Engineer: A tryptophan sits among the helices of our target, a DUF2019 domain-containing protein from Bacteroidota, where a nanobody's CDR3 loop meets it.

The target is: MDTMMTKDNIKTKFLIEAIEWGKAIAVGDKKNVNKLHKKIQDLYTKAKELNHTNVFSELLSDPDENVRLWAATFTLKSFPDLAERTLEDLSKLTSITGLSAKTTLDLWRQGMLNLL

The starting nanobody is: ELQLVESGGGLVQAGGSLTVSCAASGRISDFPGMGWSRQAPGKERELVAVIARSGLTNYADTVKGRFTISRDNAKNTLYLQMNSLKPEDTAMYYCAAPRGGLFGPDYWGQGTQVTVSG

Backbone model:
């Protein structure tokens, strides 16, 4: 469907996809992890095209740690200090999300993060 | 699509050492990061070590000081040296090449079993 996505539509799709991505990671569902990663990345690309990337900064305190991980990652370019603090806080978790947050932050600081 | 094949698993006594390897079908220097995860029966998969293109490494707290991740870009091979192994380290070990640092979007292998007895 060739419909202009609203900020709210982007937010809703992102929440669903990030939560499901986290479930797929937890059970080792490689195919679904890869599919959802692509969907989330495509959504960020569309948000950039539509100038709606500020929606991700609104999700840095979401109760789901996977939502916070992706939202902080997508906030790095626009609000680096806030996004970095969010990733630092996430890195304290003993889950896969915690190690992923630590790795993402380190790659960003080295100029090697290619999700953005 | 990059293919990753793990090898080097086996049975080892508690306190022992083992190195697992991950052979890649493409240039691993082109990826911003690579890593190792593991999954024990009945448990959730956990990420244990990552190495960035720069050589910067990160480890899960459960393995810090015992495990060392490394890579050989000329051989397109990722390694995990595991020392002071514990029965709790028993798991299927998977390598992954997550795009951009987030875990595992496009590539991870079939795994290699590490079993620590005693």
């Amino acid at each position: 469907m060739d419909t202009m996505m609203t900020k709210d539509n982007i937010k809703t799709k992102f929440l669903i996809e990030a939560i499901e991505w986290g479930k797929a990671i937890a059970v080792g569902d490689k195919k679904n992890v890869n599919k959802l990663h692509k969907k989330i990345q495509d959504l960020y690309t569309k948000a950039k095209e539509l100038n709606h990337t500020n929606v991700f900064s609104e999700l840095l305190s979401d109760p789901d740690e996977n939502v916070r991980l992706w939202a902080a990652t997508f906030t790095l370019k626009s609000f680096p200090d806030l996004a970095e603090r969010t990733l630092e806080d996430l890195s304290k978790l003993t889950s896969i999300t915690g190690l992923s947050a630590k790795t993402t932050l380190d790659l960003w600081r080295q100029g090697m993060l290619n999700l953005l | 699509e990059l293919q990753l094949v793990e090898s080097g698993g086996g049975l080892v006594q508690a306190g022992g050492s083992l190195t697992v390897s991950c052979a890649a079908s493409g240039r691993i220097s082109d990826f911003p990061g690579m890593g190792w995860s593991r999954q024990a029966p009945g448990k959730e998969r956990e990420l244990v070590a990552v190495i960035a293109r720069s050589g910067l490494t990160n480890y899960a707290d459960t393995v810090k000081g015992r495990f060392t991740i490394s890579r050989d870009n000329a051989k397109n091979t990722l390694y995990l040296q595991m020392n002071s192994l514990k029965p709790e380290d028993t798991a299927m070990y998977y390598c992954a090449a997550p795009r951009g640092g987030l875990f595992g979007p496009d590539y991870w292998g079939q795994g290699t079993q590490v079993t620590v007895s005693g």

Analyst: That is target W70, numbering each chain sequentially rather than by an antibody scheme. Every structure and outcome here is computed, with no assay behind it.

Engineer: Substitutions are always in the binder. P32, in CDR1, grazes target L107. Does P32L give better affinity than the start?

Analyst: No, predicted affinity is about equal, so the start remains the running best. Leucine only brushes target M112, N114 and L115, and contacts gained elsewhere may offset those lost.

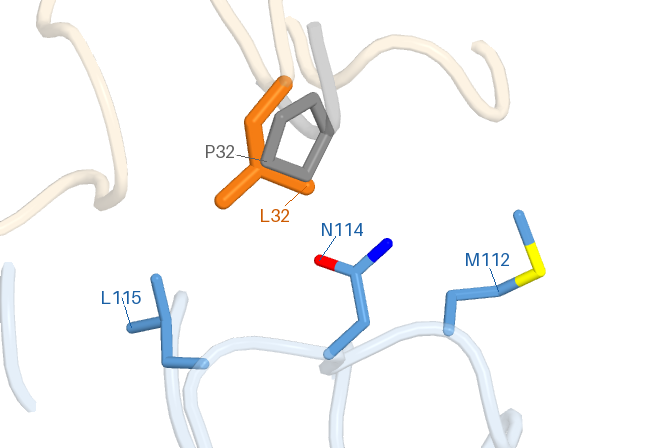
P32L, with the old side chain gray, the new one orange, and target M112, N114 and L115 blue. In every panel, a dashed line is a polar contact in that particular model; the text goes by what most predictions agree on, which may be fewer bonds.

Engineer: P105, in CDR3, makes a backbone hydrogen bond to target N34. Verdict on P105A?

Analyst: Neutral in the prediction, and not kept. Alanine has no steady contact, but binder F103 gains a backbone hydrogen bond to target S100, which may compensate.

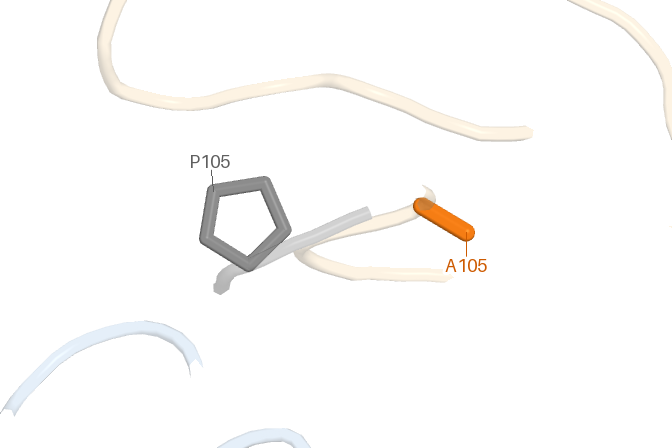
P105A, with the old binder laid onto the new pose and no target residue near enough to draw.

Engineer: In CDR2, S54 skims target Q110 and N58 has no steady partner. Do S54I and N58I leave binding intact?

Analyst: No, they impair predicted binding. The mutant has no reliable placement on the target, so contacts cannot explain the loss.

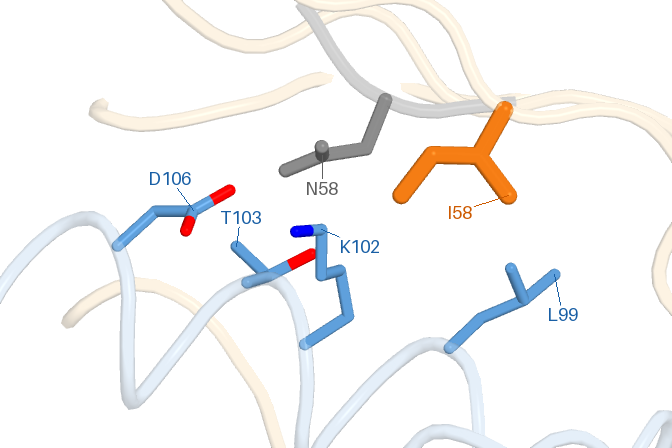
N58I, with target L99, K102, T103 and D106.

Engineer: N58R and P105L replace that unengaged asparagine and the proline bonded to target N34. Does the mutant bind more or less avidly?

Analyst: Less avidly, the prediction suggests. Its pose is also uncertain, and neither substitution can be blamed alone.

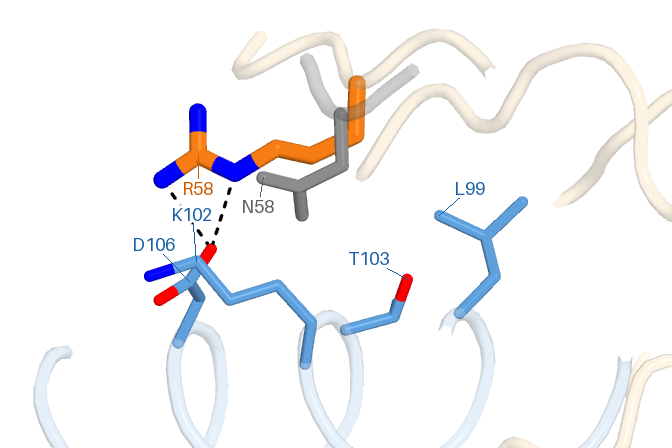
N58R, with target L99, K102, T103 and D106.

Engineer: S54 lightly touches target Q110; G101, target T104, L107 and L113; and D106, target K30 and N34. Do S54N, G101V and D106T improve affinity?

Analyst: Yes, predicted affinity is better, and this becomes the running best. The pose shifts: valine packs against target L113 and threonine against target V33, while binder N54 stays peripheral. Binder N58 now meets target L99 and hydrogen-bonds to target T103. Added nonpolar packing plausibly helps, but the three share the credit.

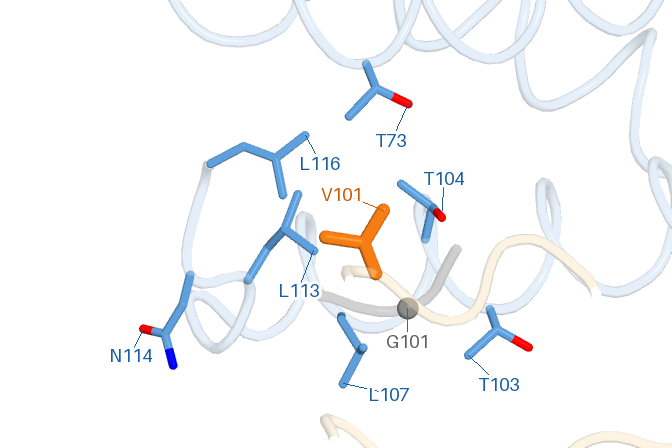
G101V, with target T73, T103, T104, L107, L113, N114 and L116.

Engineer: In this running best, CDR3's L102 has no steady contact. Verdict on L102N?

Analyst: Beneficial, as modelled, and carried forward. Asparagine settles against target L69, W70 and T73, with a backbone hydrogen bond to target T104. A small amide may suit a patch where threonine hydroxyls sit among hydrophobic groups.

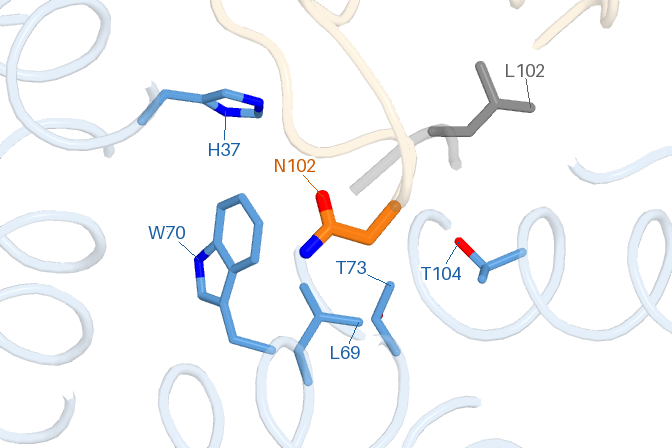
L102N, with the old binder laid onto the new pose beside target H37, L69, W70, T73 and T104.

Engineer: P32 now lacks a steady partner, and G104 grazes target W21 and S100. Do P32L and G104A leave binding intact?

Analyst: Yes, and they improve predicted binding, so both stay. Leucine reaches target L113, and alanine rests against target W21 and W70, where a methyl group could fill space beside the rings. Hydrogen bonds also form from binder V101 to target Q41 and binder N102 to target T73. P32L was neutral earlier, but in a different pose, so that does not isolate alanine's effect.

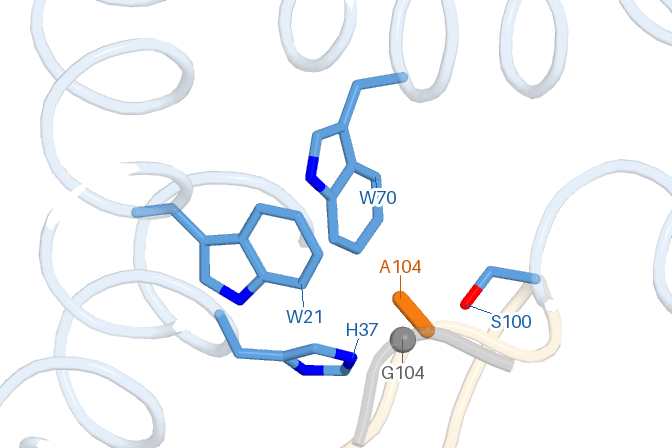
G104A, with target W21, H37, W70 and S100.

Engineer: P98, in CDR3, makes no lasting target contact. After P98S, is binding more or less avid?

Analyst: More avid, by prediction, and serine joins the running best. It has no steady contact either, but binder L32 gains target L107 and binder V50 gains target L99. Removing proline's backbone constraint may let the loop settle, though the contacts do not establish that.

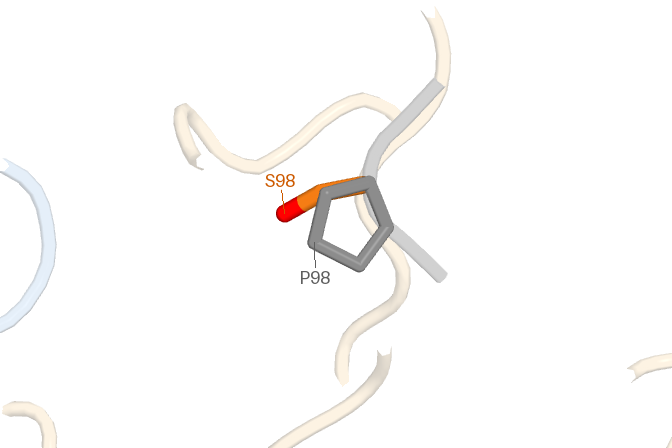
P98S, with no target residue near enough to draw.

Engineer: G100 brushes target Q41 and L115, and A104 lies against both target tryptophans. Do G100S and A104G give better affinity than the running best?

Analyst: No, far poorer predicted affinity. Serine hydrogen-bonds to target H37, but glycine gives up the tryptophan packing, and binder V101 loses its bond to target Q41. The missing methyl is a plausible cause, although serine could contribute.

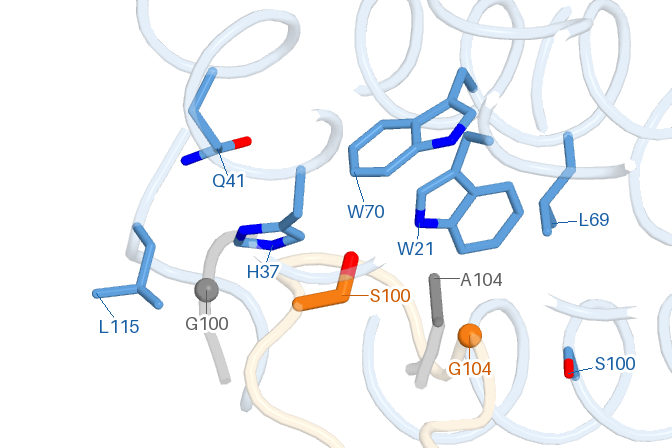
A104G and G100S, with target W21, H37, Q41, L69, W70, S100 and L115.

Engineer: L32 contacts target L107 and L113. N58 lies against target L99 and K102 and hydrogen-bonds to target T103 and D106. Verdict on L32W with N58L?

Analyst: Strongly detrimental in the prediction. The pose shifts, and tryptophan keeps only target L113. Leucine touches target T103 and D106, but its side chain cannot hydrogen-bond to them. Lost polar pairing, added bulk or both may be responsible.

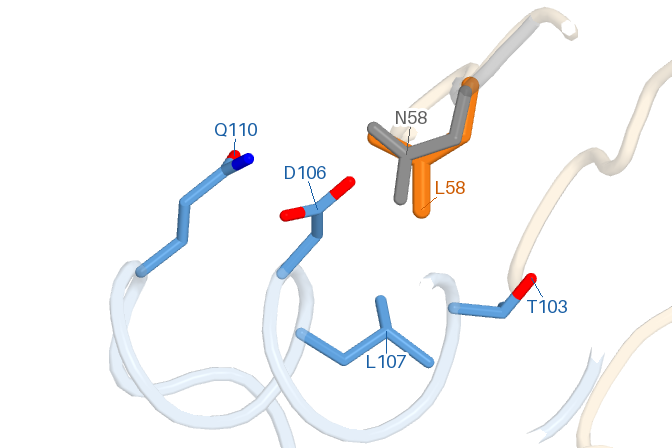
N58L, with the old binder laid onto the new pose beside target T103, D106, L107 and Q110.

Engineer: V50, in CDR2, sits against target L99 and T103. Does V50F leave binding intact?

Analyst: No, it severely impairs modelled binding. Phenylalanine retains only target T103, while binder L32 loses target L113 and binder R45 loses target I96. The ring probably needs too much room, disturbing the fit well beyond its own position.

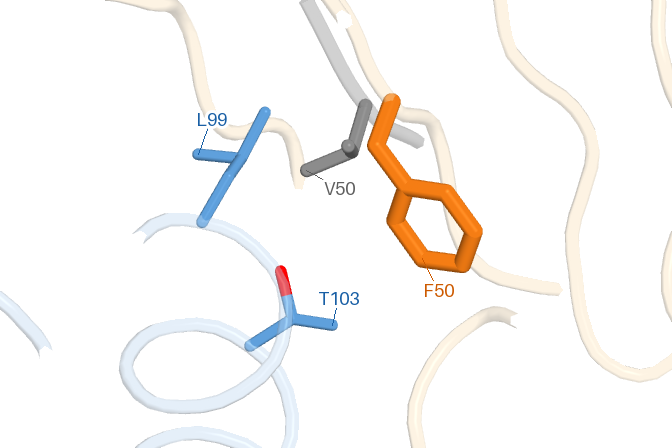
V50F, with target L99 and T103.

Engineer: N102 contacts target W70, T73 and T104, hydrogen-bonding to T73. T106 touches and hydrogen-bonds to target H37. After N102T and T106L, is binding more or less avid?

Analyst: Less avid, as computed. The new threonine bonds to target T73 and T104, while leucine packs against target N34 and H37 without the hydrogen bond. That loss may outweigh the gain, though the pair cannot settle it.

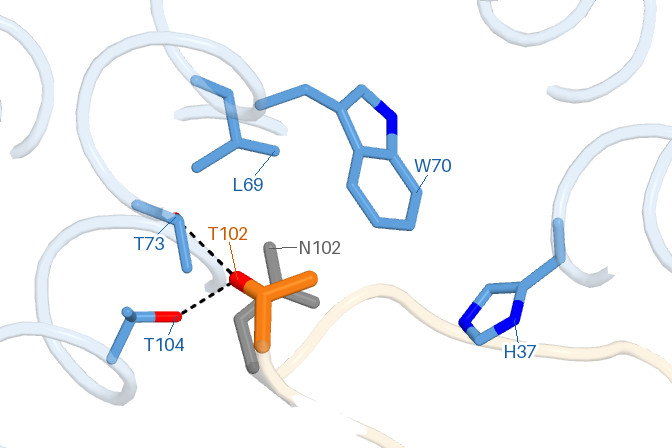
N102T, with target H37, L69, W70, T73 and T104.

Engineer: Y107, in CDR3, leans on target N34. Does Y107N give better affinity?

Analyst: No, predicted affinity is much poorer. Asparagine only skims target K30 and N34, and binder L32, R45 and V101 each lose an interaction, though V101 finds others. The broad tyrosine ring may brace the loop against this helix.

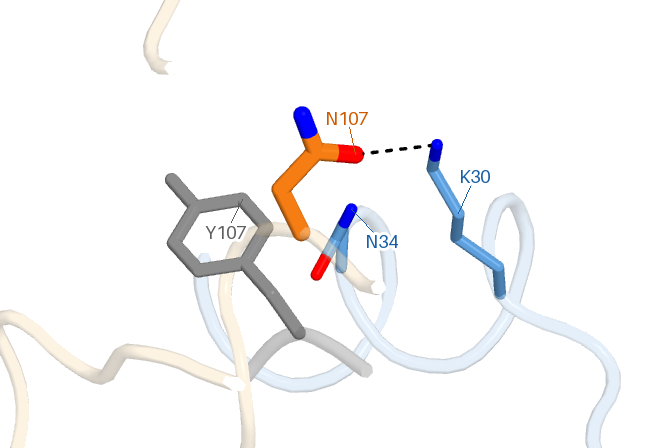
Y107N, with target K30 and N34.

Engineer: G100 grazes target Q41 and L115, and T106 bonds to target H37. V101 contacts target Q41, T73, L115 and L116, with a backbone bond to Q41. Verdict on G100S, V101I and T106V?

Analyst: Detrimental, as predicted. Serine bonds to target H37, while the new valine only packs there and against target N34. Isoleucine gains target F74 but loses target Q41 and L116. Valine resembles threonine without its hydroxyl, so that group may matter, but no single cause is isolated.

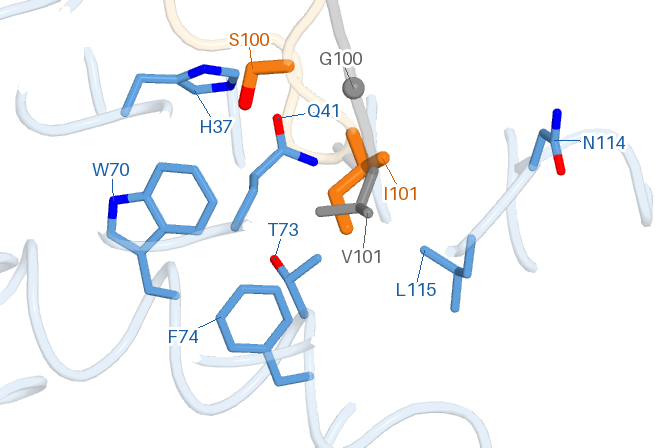
V101I and G100S, with target H37, Q41, W70, T73, F74, N114 and L115.

Engineer: F103 packs against target T103 and L107, with backbone bonds to target S100 and T104. N102 and T106 bond to target T73 and H37 respectively. Do N102I, F103I and T106D leave binding intact?

Analyst: No, they weaken predicted binding. Binder I103 and D106 preserve their predecessors' contacts. Binder I102 adds packing but loses the hydrogen bond to target T73, and binder A104 loses target W70. Extra hydrophobic contact may be a poor replacement for that arrangement.

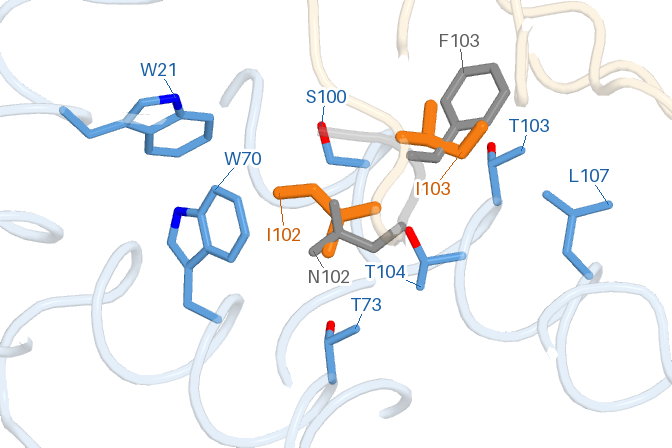
N102I and F103I, with target W21, W70, T73, S100, T103, T104 and L107.

Engineer: T106L alone replaces the threonine bonded to target H37. Is binding more or less avid?

Analyst: Far less avid, the prediction indicates. Leucine leaves target H37 for packing and a backbone bond with target N34, and binder L32, R45 and V50 lose contacts. A small polar residue seems to suit this spot. The loss was milder alongside N102T, where leucine still touched target H37, so context apparently matters.

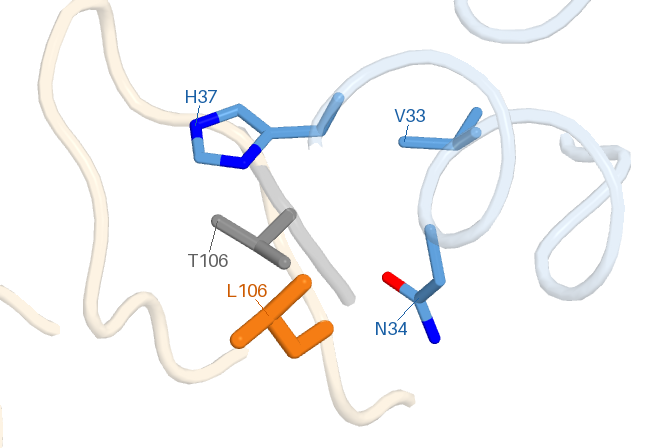
T106L, with target V33, N34 and H37.

Engineer: G100 skims target Q41 and L115, while F103 engages target S100, T103, T104 and L107. Do G100M and F103P improve affinity?

Analyst: No, expected affinity is far poorer. Methionine reaches target H37 and Q41, but proline touches only target L69, and both backbone bonds disappear. Proline lacks an amide hydrogen and restricts loop shape, a likely liability, though methionine may share the blame.

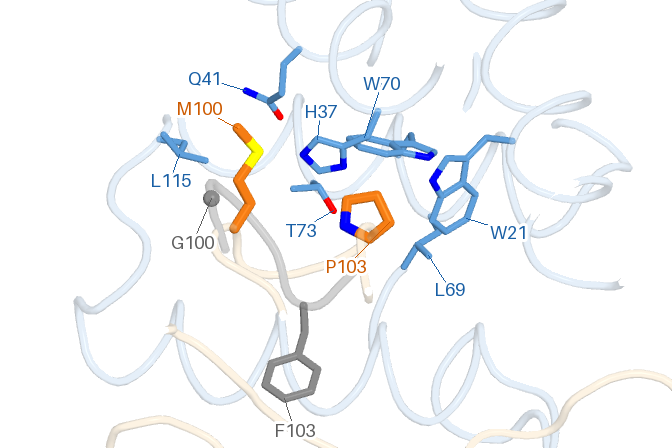
F103P and G100M, with the old binder laid onto the new pose beside target W21, H37, Q41, L69, W70, T73 and L115.

Engineer: Verdict on F103N, replacing that same phenylalanine against target T103 and L107?

Analyst: Strongly detrimental, as modelled. Asparagine keeps only target T103, both backbone bonds vanish, and binder L32 loses target L107 and L113. Since isoleucine preserved those bonds, a sizeable hydrophobic side chain probably holds the backbone where it can make them.

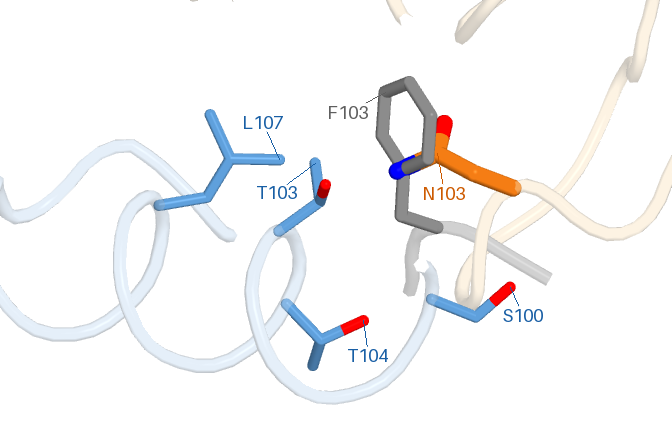
F103N, with target S100, T103, T104 and L107.

Engineer: Which design is best overall?

Analyst: The one carrying P32L, S54N, P98S, G101V, L102N, G104A and D106T. It is predicted to bind far better than the start, with a confidently modelled interface.

Its sequence is: ELQLVESGGGLVQAGGSLTVSCAASGRISDFLGMGWSRQAPGKERELVAVIARNGLTNYADTVKGRFTISRDNAKNTLYLQMNSLKPEDTAMYYCAASRGVNFAPTYWGQGTQVTVSG

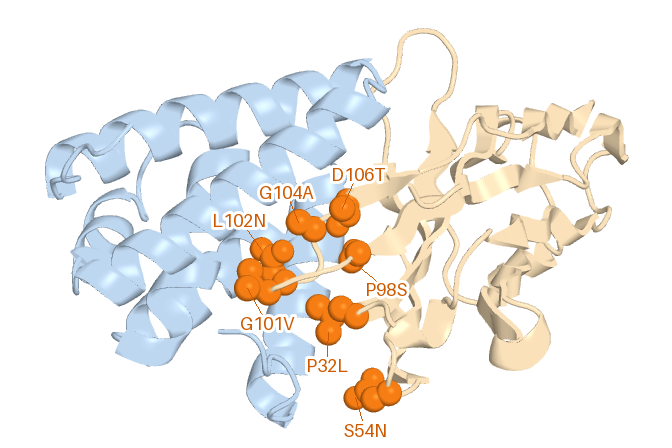
The final complex, with the target pale blue, the binder pale orange and side chains changed from the start as orange spheres.

Engineer: What does this target want from a binder?

Analyst: The predictions favor a closely fitted CDR3 that mixes nonpolar packing with small hydrogen-bonding groups. Binder V101 lies by target Q41, L115 and L116, compact A104 meets target W21 and W70, and hydrophobic F103 covers target T103 and L107 while its backbone bonds to that helix. Polar binder N102 and T106 pair with target T73 and H37, and aromatic Y107 rests on target N34. Serine is favored over proline at binder position 98, even without direct contact.

Around that loop, they favor moderate hydrophobic side chains at binder positions 32 and 50, and an amide at 58 for target T103 and D106. Framework residues R45, L47 and W108 add packing, though no mutant tests them. The predictions argue against a bulky ring at binder position 50, leucine at 106, and asparagine at 103 or 107. Less certainly, because they come only in combinations, they also disfavor tryptophan at 32, replacing N58 or G100, proline at 103 and glycine at 104.